# Minibinder recognition of an RNA 2',3'-cyclic phosphodiesterase

The target is an RNA 2',3'-cyclic phosphodiesterase from Eubacteriales.

Target sequence: MRVFFAIELEEEIKDYLFSMQQKLRKICNGGNFTHKDNFHLTLRFMGEQSEEQLLSLKNALTAAASEAQSFELRLWGLGAFNKGSKKIIWTGLEKSKELQGLYQSLETALEQEGYPREERSYSPHITLARETRLESGFLETGIIPVERLSVRVASISLMESARVNNRLCYQAVHKEAFRF

Starting binder: QSEEEVLDAKIEIIYEYAQRNFGPDKLEKFEKMYDAFYKAKNYEDKRAIIKRIIRKFFKYDDGGNSVFYRSSQ

The two are predicted to dock like this:
Amino acid sequence: MRVFFAIELEEEIKDYLFSMQQKLRKICNGGNFTHKDNFHLTLRFMGEQSEEQLLSLKNALTAAASEAQSFELRLWGLGAFNKGSKKIIWTGLEKSKELQGLYQSLETALEQEGYPREERSYSPHITLARETRLESGFLETGIIPVERLSVRVASISLMESARVNNRLCYQAVHKEAFRF
Amino acid sequence: QSEEEVLDAKIEIIYEYAQRNFGPDKLEKFEKMYDAFYKAKNYEDKRAIIKRIIRKFFKYDDGGNSVFYRSSQ
Repeated sequence: MRVFFAIELEEEIKDYLFSMQQKLRKICNGGNFTHKDNFHLTLRFMGEQSEEQLLSLKNALTAAASEAQSFELRLWGLGAFNKGSKKIIWTGLEKSKELQGLYQSLETALEQEGYPREERSYSPHITLARETRLESGFLETGIIPVERLSVRVASISLMESARVNNRLCYQAVHKEAFRF
Repeated sequence: QSEEEVLDAKIEIIYEYAQRNFGPDKLEKFEKMYDAFYKAKNYEDKRAIIKRIIRKFFKYDDGGNSVFYRSSQ
């Protein structure tokens, strides 16, 4: 089972991201645009995991969630990762001590379950498109604004990545709400 | 979508931004280049006009709020 930890997004946020993505579609050449139902904020990719390993991941999810309190994030800007001649385009989040704390609690809980910590810095983002082309200089201008919509974070989920009817679908296999 | 349709989408997105954010004098200067874009005869001339617009109006934040963009590996 291919899995990852994520914060799921409310429909209002997904609706907004979809509308902004439609603007990007008009100015990008080709690419794979994230299906509206699949918009999410990743905490940690785990890749392929066995049924036995899922028990350890659920333990980590519960432990991290028990240490967290609800908080709000705000959408912030557009960015890209370059992959050769193609790009991954994403929207960012304003810096958040609460999000960084949640990420660190999850990393600690995973380490207690025998998973090595991620060494790279956590760069929170919501992917809008992959494998696309967009000339440099356009996004850097800030011509396409992102509204600083509030994203309520009150839970974390363990998500399965699977194909259903030949479409990539993300579905929560376990979810933990924060106490407060 | 064709390469020319992509350029048309770019100029219209820039125009929306300009209408919201440029003062009258700056908007008038932009609109002359907007008109030149649609008068251009080929893809390369249109593409060049967009590059000149970006260089002239957007290379530098003139006290507005730039949206943060980051290239990474």

The structures and binding effects described here are all computed estimates, and none has been measured.

## Helix 1 and the tail

The first step applies K10->R/K51->H/S72->R to the starting binder, which serves as the current lead. K10 in helix 1 lies against target I27 and F138 and forms a salt bridge with E135. Binder K51 in helix 3 grazes E135, and S72 in the C-terminal tail meets target F81.

Carrying these edits, the binder forms a predicted interaction that matches the current lead's, and they are dropped. The pose shifts, and R10 gives up the salt bridge while hydrogen-bonding to target N29 and the I27 backbone, perhaps an even trade. H51 and R72 make only slight contact.

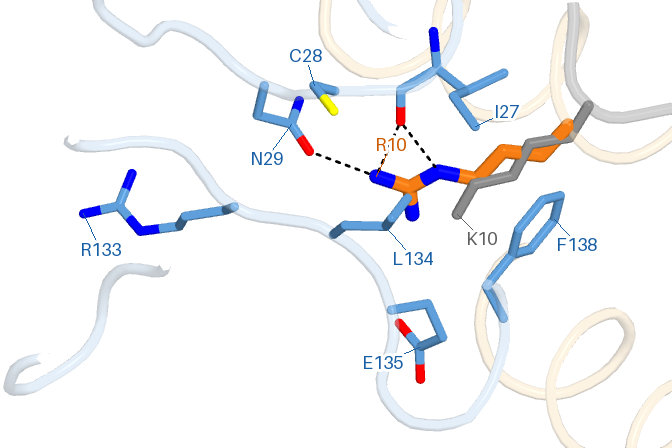
K10->R near target I27, N29, E135 and F138, with the old side chain gray, the new one orange and target residues blue. In every panel, a dashed line is a polar contact in that particular model; the description keeps to bonds found in a majority of the models.

Next comes V67->L/Y69->V in the tail, where V67 brushes target G77 and L78, and Y69 brushes G79 and A80. Were the binder to take on this pair, the expected result would be no change in binding, so the lead stands. L67 finds target W76 and V69 finds W90, but contacts on a presumably mobile tail may be worth little.

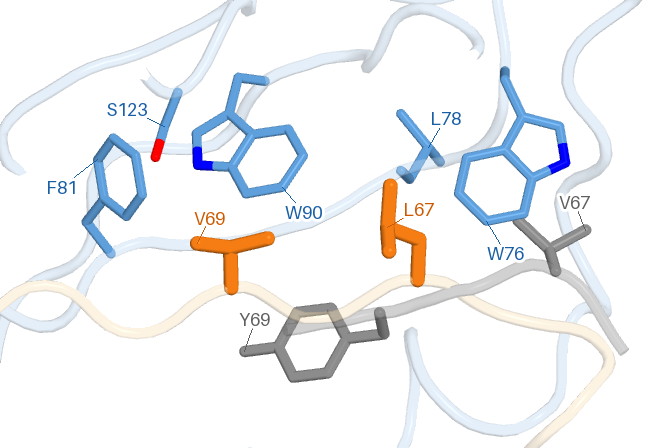
V67->L/Y69->V near target W76, L78 and W90, with the old binder laid onto the new pose.

V6->I/K10->M alters adjacent turns of helix 1. V6 rests on target I27, while K10 spans I27, F138 and E135. After these edits, the binder is predicted to hold the target far more tightly and becomes the current lead.

I6 reaches target N29 as well as I27. M10 keeps the lysine's neighbors without its salt bridge, and binder I54 settles against target F138. More nonpolar surface probably suits the I27 and F138 patch, though the credit cannot be divided between the edits.

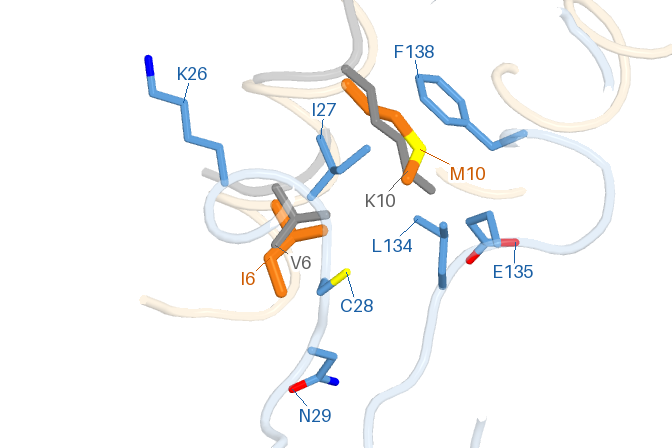
V6->I/K10->M among target I27, N29, E135 and F138.

I14->T changes a helix 1 residue that touches target F138 and I143. The modelled interaction is about as strong as the current lead's, and the edit is not kept. The smaller, more polar threonine retains I143 but loses F138, suggesting that this particular contact is dispensable.

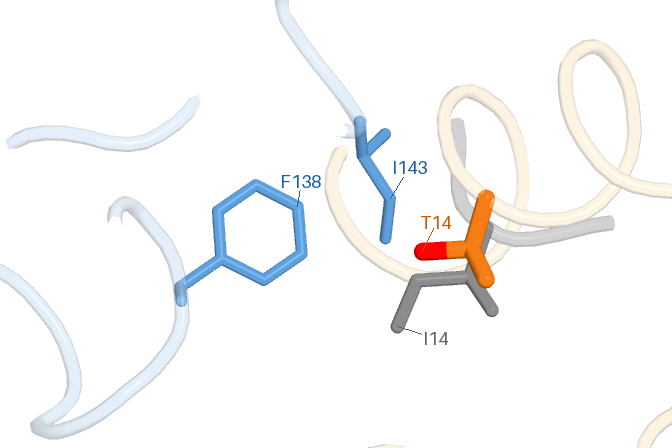
I14->T beside target F138 and I143.

## Helix 3 and target E135

In R47->K/R70->K, the helix 3 arginine, R47, lies along target E135 and forms a salt bridge with it, while R70 in the tail skims target A80. Adopting the pair would bring a predicted loss of binding, so both arginines stay. K47 hardly reaches E135, and K70 has no lasting partner. The lost salt bridge is the likelier cause, since lysine keeps the charge but lacks arginine's reach and broad hydrogen-bonding group.

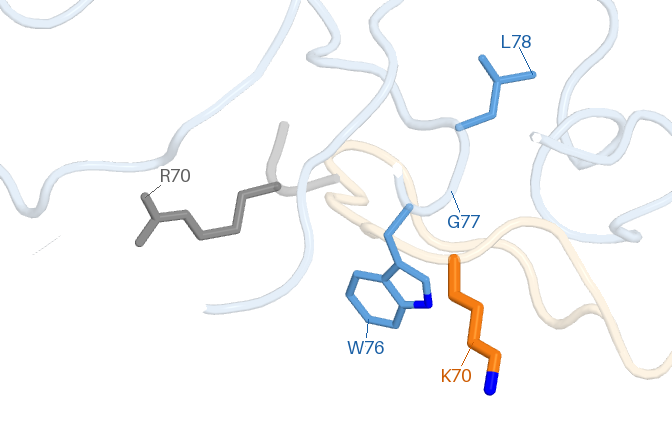
R70->K near target W76, G77 and L78, with the old binder laid onto the new pose.

R47->Y replaces the same partner of target E135, this time alone. The binder is predicted to hold on more loosely than the current lead, which remains. Y47 hydrogen-bonds to E135, but the pose moves and binder I54 leaves target F138 and T141. Taken together, the two substitutions suggest that this site needs both reach and positive charge.

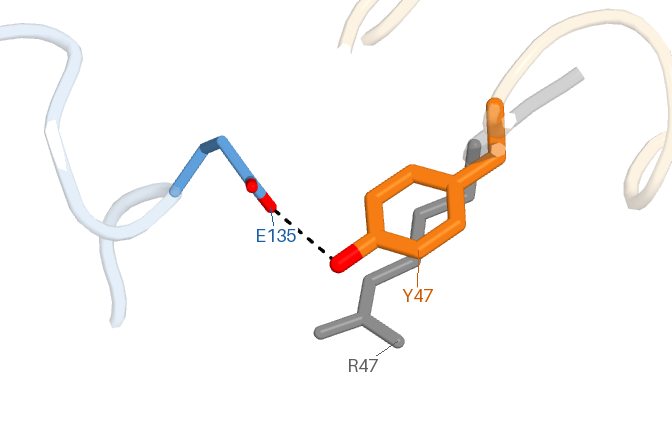
R47->Y facing target E135.

## Around target I27, F138 and I143

The step M10->F/Y17->M/Y69->F alters binder residues touching, respectively, the target's I27, E135 and F138 cluster, I143 and A80. Carrying it, the binder forms a far weaker predicted interaction and is set aside.

F10 reaches target I143 but leaves E135, M17 loses steady contact, and F69 touches target A80 and E140. Binder I14 also loses F138. A rigid ring at 10 may disturb the packing, or the ring at 17 may be missed; the step does not separate these explanations.

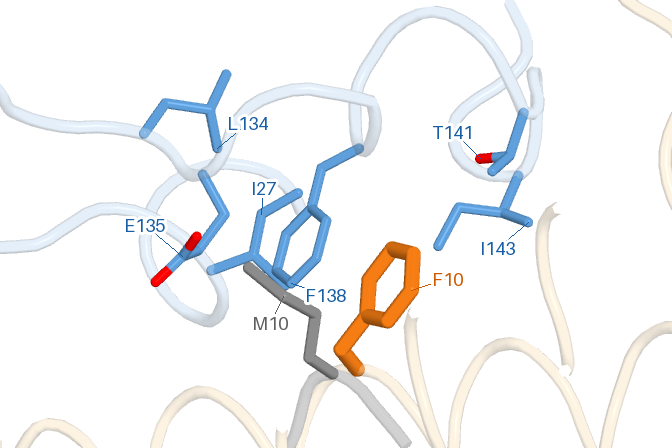
M10->F among target I27, E135, F138 and I143.

With L7->N/Y60->H/R70->L, the old residues are more peripheral. L7 has no steady partner, Y60 lies against target E140, and R70 skims A80. No change in binding is expected, and the lead is retained. N7 remains free, H60 keeps E140, and L70 grazes target F81, consistent with tolerant positions.

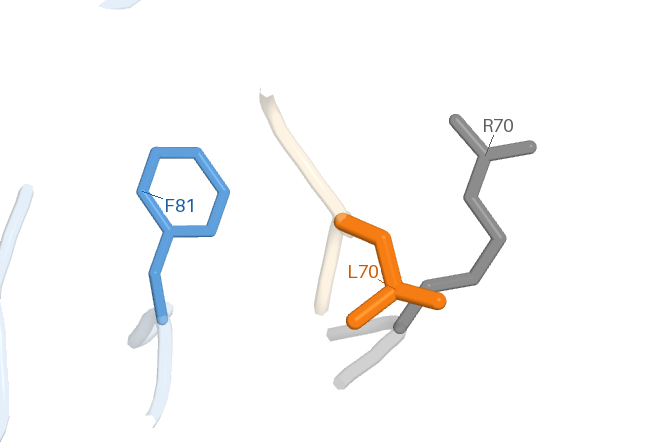
R70->L near target F81.

I13->M edits a helix 1 residue in only glancing contact with target I27, F138 and I143. Afterward, the binder holds on more tightly in the prediction and becomes the current lead. M13 nestles among target K23, K26, I27, F138 and I144. Its longer, flexible side chain appears to fill space that branched isoleucine cannot reach, and here the gain belongs to a single edit.

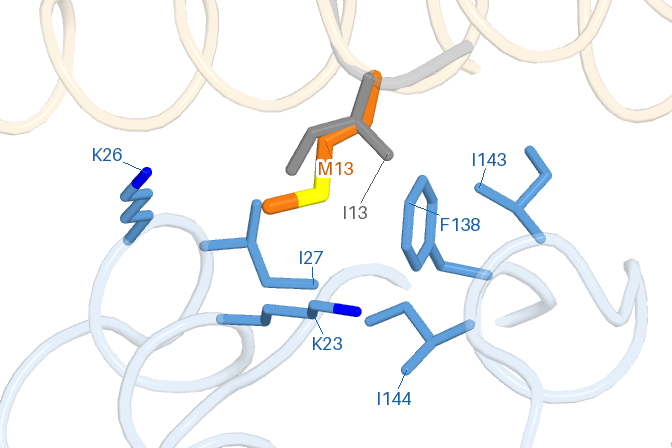
I13->M among target K23, K26, I27, F138 and I144.

In A9->N/S72->N, binder A9 sits against target K26, while S72 now touches target K83 and shares a backbone hydrogen bond with N82. The computed interaction matches the current lead's, and neither edit is kept. N9 adds a hydrogen bond to the K26 backbone, while N72 moves to target F81. The lost tail bond may offset the new one, or both may matter little.

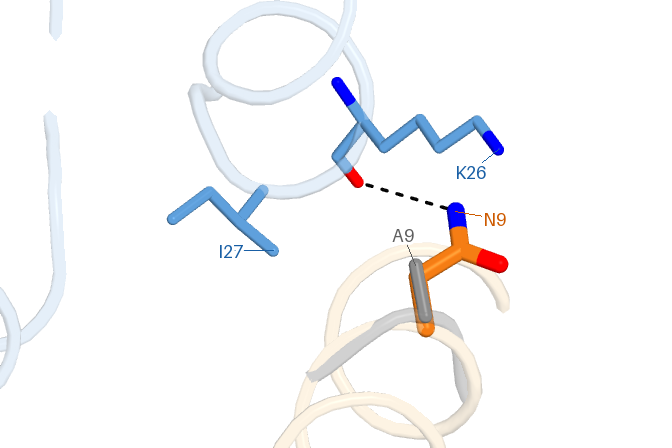
A9->N beside target K26 and I27.

## The rim from target K26 to T141

Q1->M/I54->L pairs the binder's N-terminal residue, here without a steady partner, with a helix 3 residue touching target G137, F138 and T141. Taking on both would mean a predicted loss of binding, and the lead stands. M1 gains target K26, but L54 retains only F138. Isoleucine's branching may fit this surface better, although its effect is not isolated.

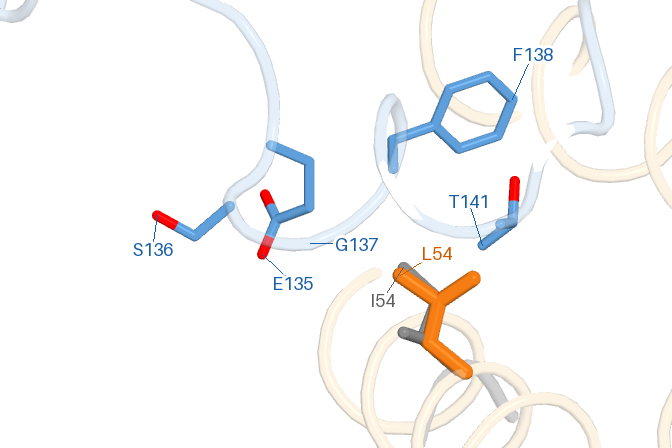
I54->L near target G137, F138 and T141.

The next step is F22->L/F58->L/D61->K. Loop residue F22 has no stable target contact, while in helix 3, F58 covers target T141 and I143 and D61 grazes E140. After these edits, the binder is expected to grip more tightly and takes over as the current lead.

L22 stays free, L58 meets target G137, E140 and T141, and binder F57 gains I143, though some contacts elsewhere lapse. K61 still only grazes E140, but replaces a like charge with an opposite one. Repacking and improved electrostatics are both plausible causes.

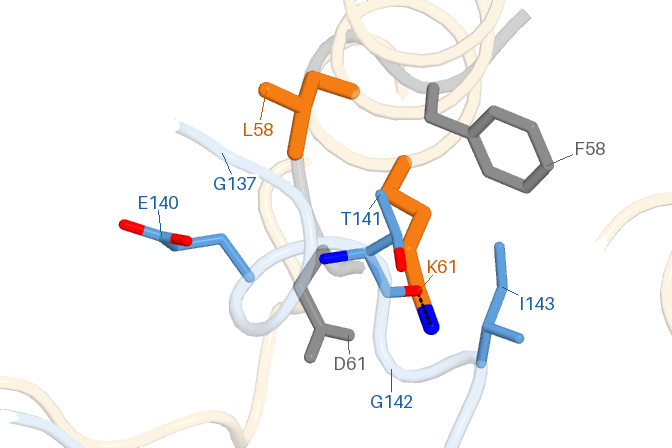
F58->L/D61->K near target G137, E140, T141 and I143.

A9->W/Y69->W/S72->I adds bulk at binder A9, next to target K26, at Y69, which brushes A80, and at the now unengaged S72. The resulting interaction is predicted to be weaker, and the edits are discarded. W9 still touches K26, while W69 and I72 find no steady partner. These contacts do not explain the loss.

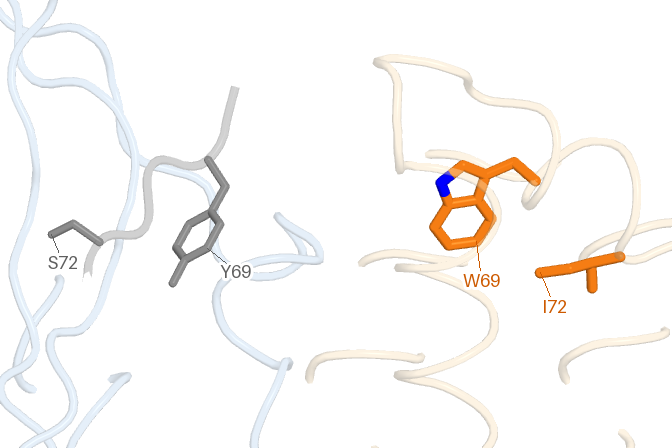
Y69->W/S72->I, with the old binder laid onto the new pose and no target residue close enough to draw.

## Charged and polar edges

R47->Y/K51->E removes two positive binder residues near target E135: the arginine that pairs with it and the lysine that grazes it. Were the binder to adopt both, the predicted loss would be large, so the lead is unchanged.

Y47 again offers a hydrogen bond, while E51 puts negative charge near E135. Binder I54 loses target G137 and F138, and binder I14 loses I143. Repulsion probably compounds the missing salt bridge, although R47->Y alone was tested on an earlier lead.

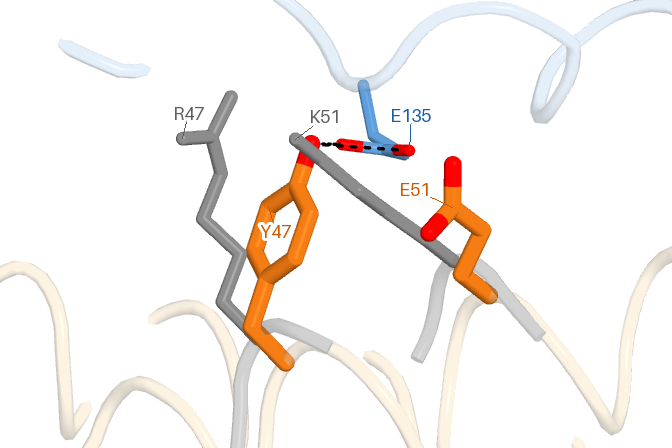
R47->Y/K51->E near target E135.

In A9->N/Y60->M/Y69->E, binder A9 touches target K26, Y60 now lacks a steady partner, and Y69 brushes target A80. After this step, the binder is predicted to hold on more tightly and becomes the current lead.

N9 again bonds to the K26 backbone, M60 stays free, and E69 grazes target W76. Binder M13 exchanges target K26 for F138. The hydrogen bond may help, but it appeared earlier without a net gain, so the cause remains uncertain.

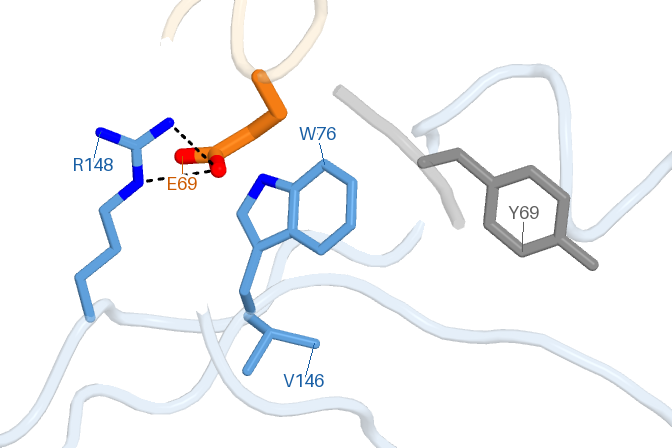
Y69->E near target W76, V146 and R148, with the old binder laid onto the new pose.

## The assembled interface

This lead is the best design overall, with a confidently modelled interface and far better predicted binding than the start. It carries V6->I/A9->N/K10->M/I13->M/F22->L/F58->L/Y60->M/D61->K/Y69->E.

Final binder: QSEEEILDNMIEMIYEYAQRNLGPDKLEKFEKMYDAFYKAKNYEDKRAIIKRIIRKFLKMKDGGNSVFERSSQ

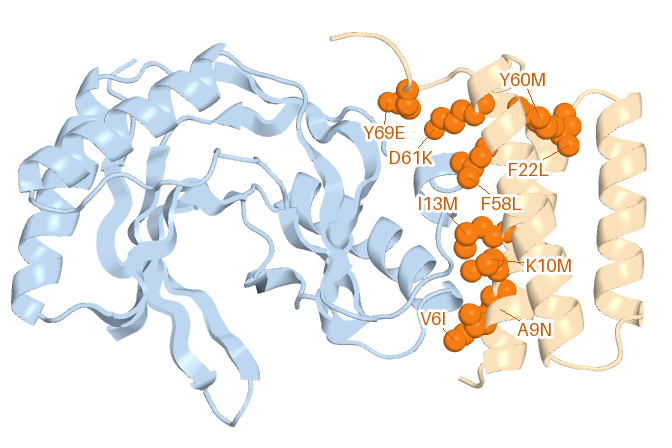
The final complex, with the target pale blue, the binder pale orange and side chains that differ from the start as orange spheres.

The predictions favor nonpolar coverage of target I27, F138, I143 and I144. Binder helix 1 supplies it through isoleucine at 6 and flexible methionines at 10 and 13, with M13 the best isolated gain. Binder Y17 covers I143, and position 14 tolerates threonine. At the edge, binder Q1 and N9 hydrogen-bond to the target backbone around K26.

In helix 3, the predictions favor arginine at 47 against target E135, with nonpolar I54, F57 and L58 along the stretch from target G137 to I143, and K61 nearby. They disfavor replacing R47 or placing an acid near E135. Large aromatics at 9 or 10 and leucine at 54 also warrant caution, though each was tested only alongside other edits. The tail's shifting contacts offer little dependable predicted benefit.